# Minibinder interface with a flavodoxin-like protein

The target was a flavodoxin-like domain-containing protein from Heliobacteriaceae.

Target sequence: MSTVICYLSKRGTTEYCAKRLADLIDDSVEIVDVRKNPVGPDWSACDTVILGVPIYGGDIEREFKQFVRENWRYIMAKRLALFICGMLEKKSEAEIKTAYPEQLLRRAFLTENFGGRVYQDKLGFFERIAFRMVTKIKEDYSNLSEEKIAAFAERVNAARSAAAEGSGDGAGSKADSGDEAANKPKTSEKEIL

Starting binder sequence: SKTMREILKELLDQGQELEMIKLAIDYLRRAKKAAENGDSDEEFDEEEVEEVKEFLLKYFFNN

Computed backbone of the complex, before any changes:
């Protein structure tokens, strides 16, 4: 079985983290950019799912929520880990709760904020103006933690190794792969929204 | 009545990121001018201005 990393990224930081995790995980890893593949992977081929999303409203938040809603039964049946890329370290817990519905947070064995970064050439013209007005930062900035990314990958590897020895923790019931769009649990989707 | 932060949040949630940013720029420029000149027809609440700045910080720093 394999690991799947599903992410949404606006400015490239979440994508970078997904790729770093794929390099560090002791498994075959498929990386899914949810914007380019909103249907999702072949869920029957993986036993571990990692979700990653930046924190803010708009199209990204709507697209991520829709992806989670349409794939709920598959995601909840897997070994689940979650991350965000938020630069406001002191607000990590609140931002994680904003990014993920409570049911996912309770299901996940691992949740982390890797920090973030801002590159000037990734901002649009008006975004760069507004950014400088509020922060007075005119250069690239990063508090992204490679140490946290590595520790996260190590914990994923350890959880997978423990399951391979027959412990079976987190190997819940598997969802039917042929039923992704037809029968969403109404109650769970309301709780997500 | 809605605050400027609430208006910006609604634009963001509707997928109108460019319009949200342009409105925020215009708002912050007018607020700065009013604070510097003191003779503007517009009066700005300092707390509301700070709420707009915090909203943009969250928008930019959660990437």

All structures and outcomes here were computed rather than measured, so every effect on binding is a prediction.

## The binder's tail and first two helices

The first variant introduced I25W, N62F and N63L into the starting binder, the initial template. Binder Ile25 had rested against target Phe126, Ile129, Ala130 and Met133. In the tail, Asn62 had hydrogen-bonded to target Glu95, and Asn63 to target Thr14, Cys85 and Arg117. The result was a large predicted loss. Trp25 kept only Ile129 and Met133, while the tail traded those hydrogen bonds mostly for nonpolar contacts. Either disruption could have been responsible.

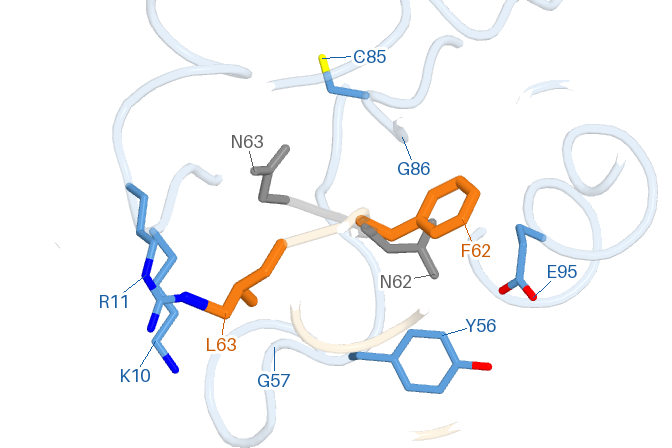
N62F and N63L near target Lys10, Arg11, Cys85 and Glu95, with old side chains gray, new ones orange and target residues blue. Dashes in these pictures mark polar contacts in a single prediction; the text follows the consensus of the predictions, so the two can differ.

Next came L12V and K58R. Binder Leu12 had lain against target Tyr56, Gly57 and Gly58, whereas Lys58 had only grazed target Ile55, Leu88 and Lys91. Predicted affinity was about the same, and the template stayed. Arg58 formed a salt bridge with target Glu95, but binder Asn62 lost its bond to that residue and Val12 made little contact, so the effects may have cancelled.

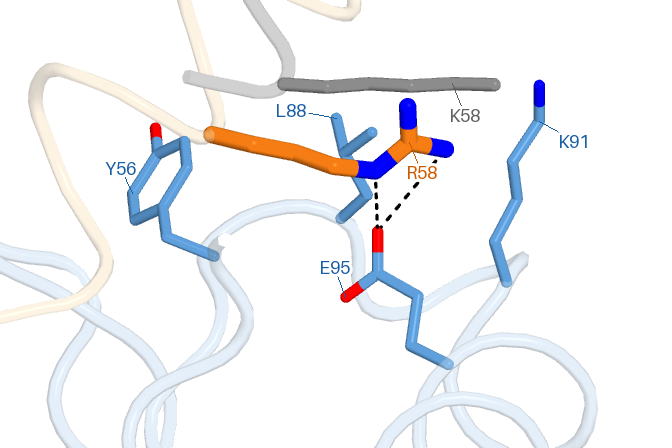
K58R beside target Leu88, Lys91 and Glu95.

L12R changed the same leucine, together with G15N at a binder glycine that had brushed target Asp59. The modelled interaction got weaker. Arg12 only skimmed target Tyr56 and Gly57, and Asn15 found no lasting partner. Since valine had also given up the leucine's packing, the contacts did not readily explain this loss.

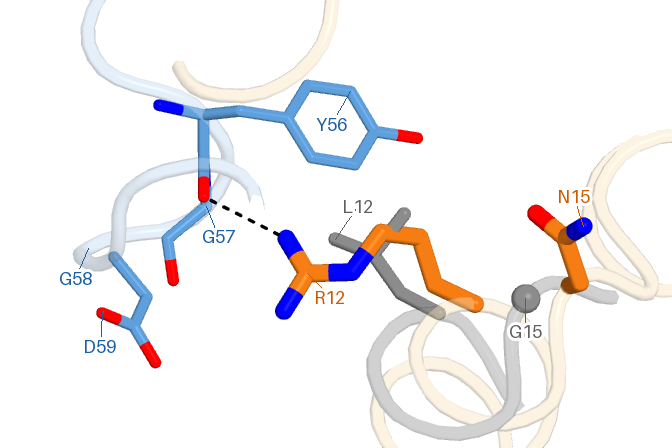
L12R and G15N near target Tyr56, Gly57, Gly58 and Asp59.

Another variant combined K22D, I25L and N63L. Binder Lys22 and Ile25 had both touched target Phe126, and Asn63 had tied down the tail beside target Arg11 and Thr14. It was far inferior by the score. The binder could not be placed reliably, leaving no contacts to interpret. As in the first variant, Ile25 and Asn63 changed together, so their effects could not be separated.

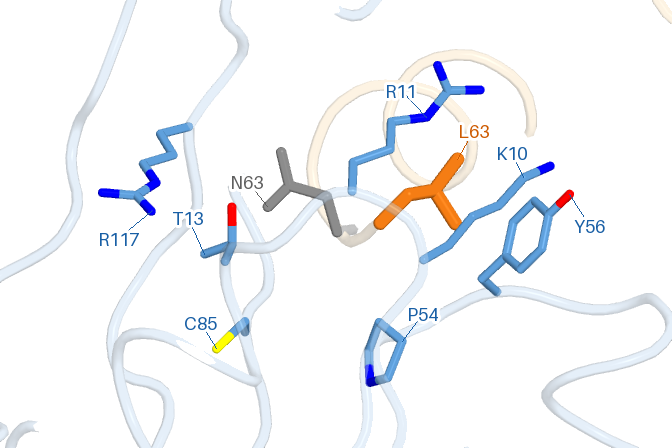
N63L with target Arg11, Thr13, Cys85 and Arg117.

## Where the third helix meets the tail

E50Q, F60L and N62S were tried together. Binder Glu50 had no stable contact, Phe60 had sat among target Leu123, Glu127, Ala130 and Phe131, and Asn62 had touched target Ile55 and Glu95. The set was predicted to improve binding and became the template. Leu60 kept the phenylalanine's partners except Leu123, Ser62 hydrogen-bonded to the backbone of target Ile55, and Gln50 stayed unengaged. Binder Asn63 gained backbone bonds to target Arg11 and Thr13 while losing that to Cys85. Smaller side chains may have let the tail settle better, though no mutation was tested alone.

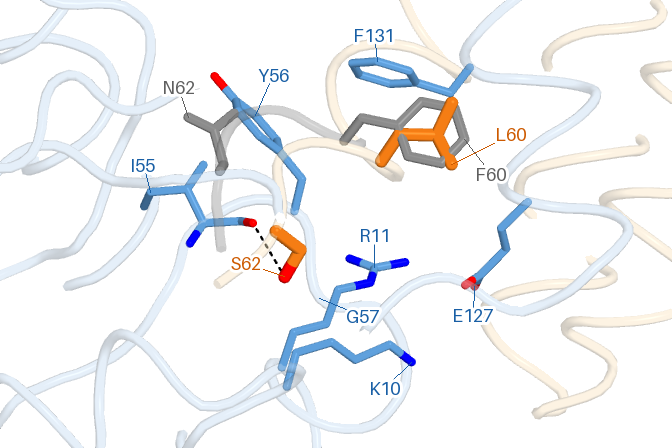
F60L and N62S with target Ile55, Glu127 and Phe131.

K58D was then combined with the reversions L60F and S62N. In the new template, Lys58 had leaned on target Tyr56 and Leu88, Leu60 on Glu127, Ala130 and Phe131, and Ser62 on Ile55. Predicted affinity was lower. Phe60 regained target Leu123 and Asn62 bonded to the backbone of target Met87. Asp58 bonded to the backbone of target Gly58 but lay near Glu95, so charge repulsion, the reversions or both may have been costly.

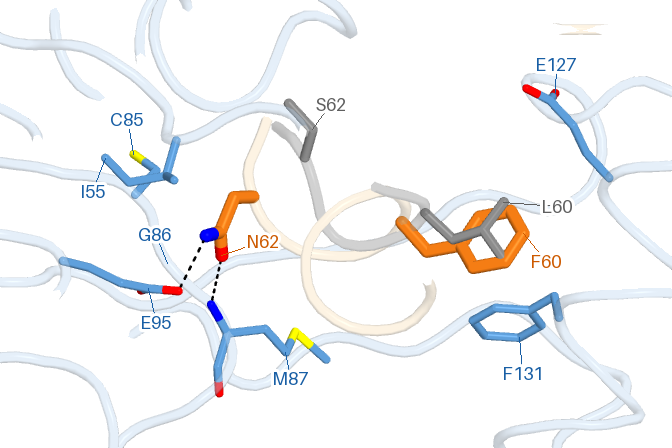
L60F and S62N with target Ile55, Met87, Glu127 and Phe131.

L12I and N63G altered opposite ends of the binder. Leu12 had touched target Gly58, while Asn63 had hydrogen-bonded to target Ser9, Arg11, Thr13 and Arg117. The modelled interaction was essentially unchanged, and neither mutation was kept. Ile12 made little contact, but Gly63 bonded through its backbone all along target Ser9 to Thr14. This suggested that the site did not need the asparagine side chain.

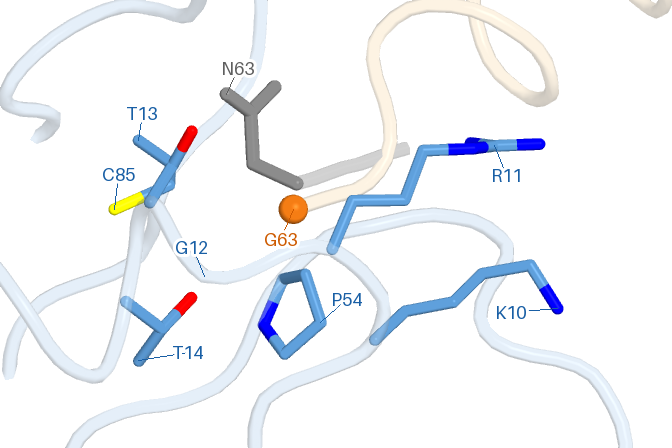
N63G beside target Lys10, Arg11, Gly12, Thr13 and Thr14.

## Charged and aromatic contacts

E17M and K22W replaced binder Glu17, which had formed a salt bridge with target Lys10 near the acidic Asp59 and Glu127, and Lys22, which had lain on target Phe126. The variant was level with the template by the score and was not adopted. Met17 hardly reached Lys10, and Trp22 had no consistent partner. Relief of charge repulsion may have offset the lost contacts.

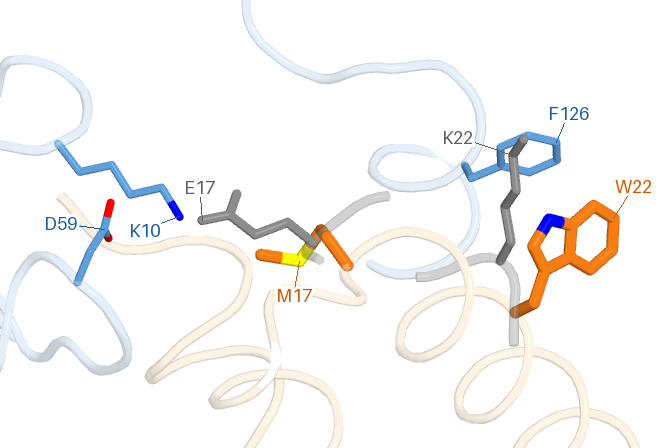
E17M and K22W with target Lys10, Asp59 and Phe126.

The following variant paired K58I with L60F. Binder Lys58 had contacted target Tyr56 and Leu88, and Leu60 the target helix around Ala130. Predicted affinity was much lower. Ile58 touched target Ile55 and Phe60 again reached Leu123, while binder Glu17 and Tyr59 both lost hold of target Lys10. Those more distant changes suggested that the binder had shifted as a whole.

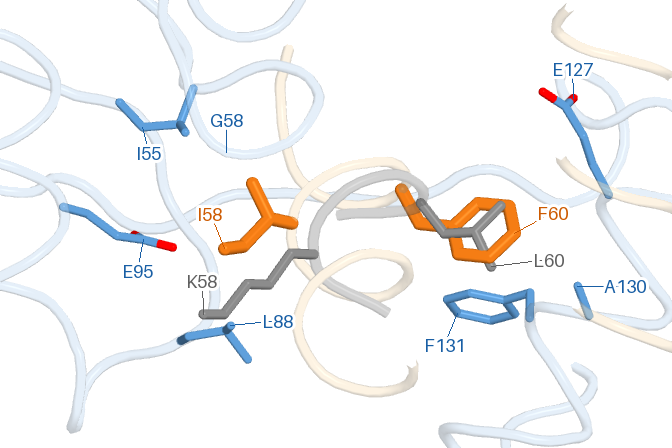
K58I and L60F with target Ile55, Leu88, Ala130 and Phe131.

F61W and N63T both lay in the tail, where Phe61 had nestled against target Met87, Val118 and Phe131, and Asn63 had bonded around target Arg11 and Thr13. There was no appreciable predicted gain or loss, so the template remained. Trp61 left Phe131, reached target Tyr141 and Asn143, and bonded to the backbone of Gly86. Thr63 made backbone bonds to target Ser9 and Gly12 through Thr14. The tail apparently accommodated a larger ring alongside a small polar end residue.

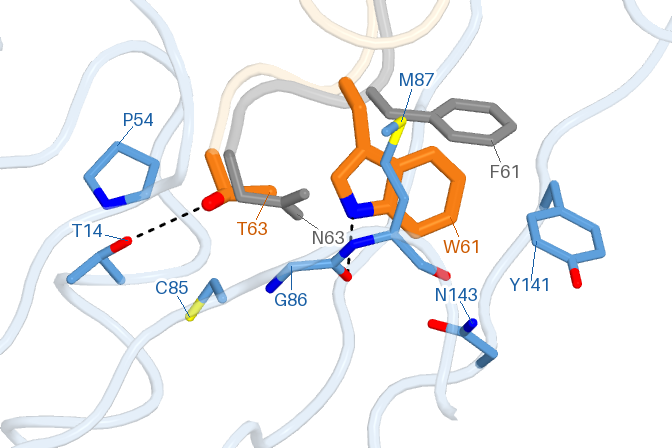
F61W and N63T with target Thr14, Gly86, Met87, Tyr141 and Asn143.

## The hydrophobic face and the tail's tip

L18H, I25M and L56Y all faced one target helix. Binder Leu18 had touched its Phe126, Ile25 the patch from Phe126 to Met133, and Leu56 its Val134. Together they were predicted to impair binding severely. His18 lost steady contact, Met25 kept only Ala130 and Met133, and Tyr56 touched Ala130 and Val134. The salt bridge to target Lys10 also disappeared. Poorer coverage of the nonpolar Phe126 ring was a plausible contributor.

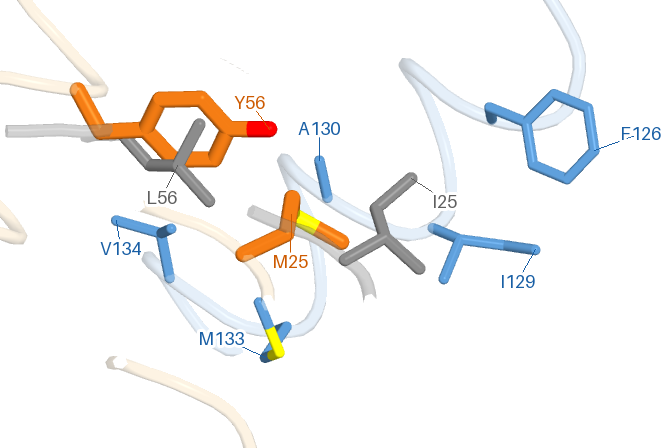
I25M and L56Y against target Phe126, Ile129, Ala130, Met133 and Val134.

L56W and K58M changed the binder's third helix, where Leu56 had met target Val134 and Lys58 target Tyr56 and Leu88. The modelled interaction became far weaker. No dependable arrangement of the complex emerged. Tryptophan may have been too bulky beside Val134, although removing the lysine's charge could also have mattered.

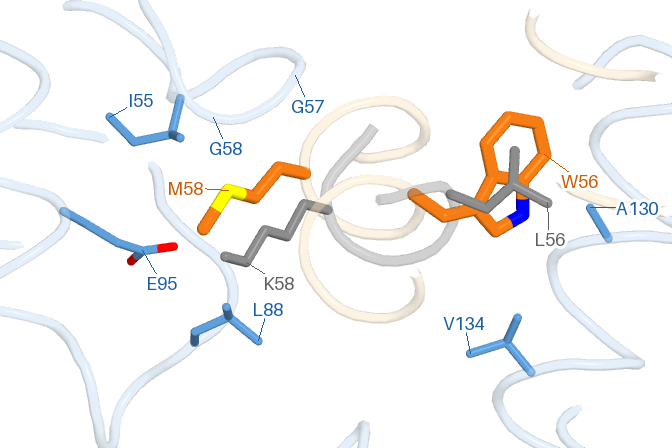
L56W and K58M with target Leu88, Glu95, Ala130 and Val134.

I25G and L60E replaced binder residues that shared target Ala130, with Ile25 also touching Phe126, Ile129 and Met133, and Leu60 also touching Glu127 and Phe131. A large predicted loss followed, and the binder's position was uncertain. Glycine would remove nonpolar packing and could loosen the helix, while glutamate would bring a negative charge toward target Glu127.

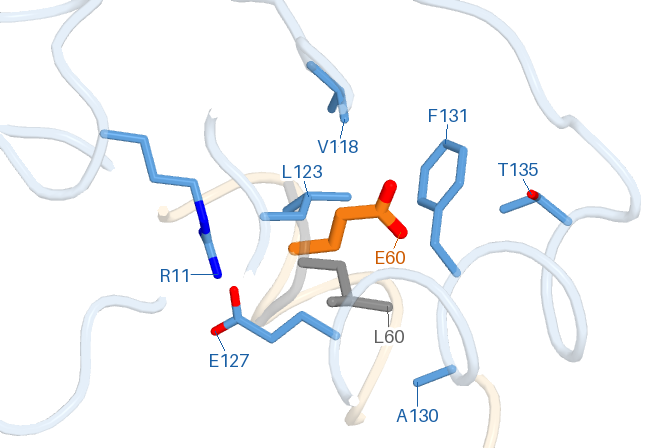
L60E, laid onto the template's pose, among target Leu123, Glu127, Ala130 and Phe131.

M20A was paired with N63G. Binder Met20 had made no persistent target contact, while Asn63 had bonded to target Ser9, Arg11, Thr13 and Arg117. This variant was superior by the score and became the template. Ala20 also stayed off the target, Gly63 made backbone bonds to target Ser9 and Arg11 through Thr14, and binder Leu57 gained contact with target Phe131, Thr135 and Ile192. Glycine's flexibility may have suited this site, but N63G had been neutral alongside L12I, so the gain could not be assigned to it alone.

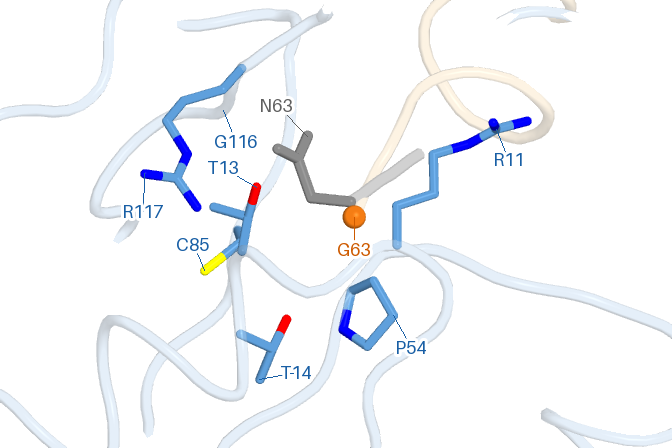
N63G with target Arg11, Thr13, Thr14 and Arg117.

L12I, R29Q and L56R were made on that template. Binder Leu12 had lightly touched target Gly57 and Gly58, Arg29 had rested on target Met133, and Leu56 on target Val134. Predicted affinity was far lower, and the modelling gave no trustworthy placement. A long, charged arginine beside nonpolar Val134 was a likely problem, though R29Q may have contributed.

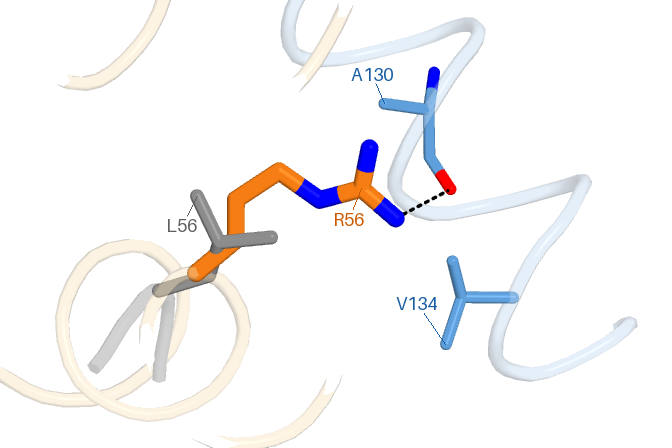
L56R beside target Ala130 and Val134.

## The whole interface

The best design carried M20A, E50Q, F60L, N62S and N63G. It was far superior to the start by the score, and its interface was modelled with confidence.

Final binder sequence: SKTMREILKELLDQGQELEAIKLAIDYLRRAKKAAENGDSDEEFDEEEVQEVKEFLLKYLFSG

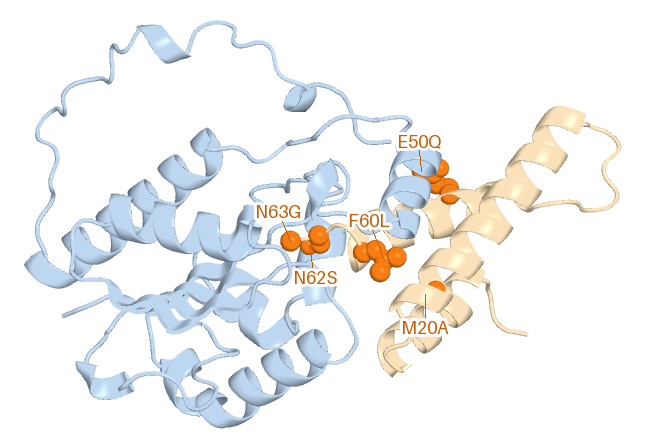
The final complex, with the target pale blue, the binder pale orange and side chains that differ from the start as orange spheres.

The predictions favored a binder with medium-sized aliphatic side chains against the target helix from Phe126 to Thr135: Leu18 and Ile21 on Phe126, Ile25 across Phe126 to Met133, and Leu56 and Leu57 around Val134. Every variant that replaced Ile25 or Leu56 suffered a large predicted loss, though always with other mutations present.

In the tail, the predictions favored small residues that hydrogen-bond to the target backbone: Ser62 at target Ile55 and Cys85, and Gly63 at target Arg11 through Thr14. Leucine was favored at binder position 60, although in the final model it bonded through its backbone to target Arg11, while the aromatic Phe61 occupied the patch of target Leu123, Glu127, Ala130 and Phe131. Binder Lys9, Glu17 and Glu54 added salt bridges to target Glu61, Lys10 and Lys91, respectively, though Glu17 appeared replaceable. Lysine or arginine suited binder position 58, near target Glu95.

With the caution that mutations were always tested in groups, the predictions argued against replacing binder Ile25, placing aromatic or charged residues at 56, removing the positive charge at 58, introducing an acid at 60, and ending the tail with leucine.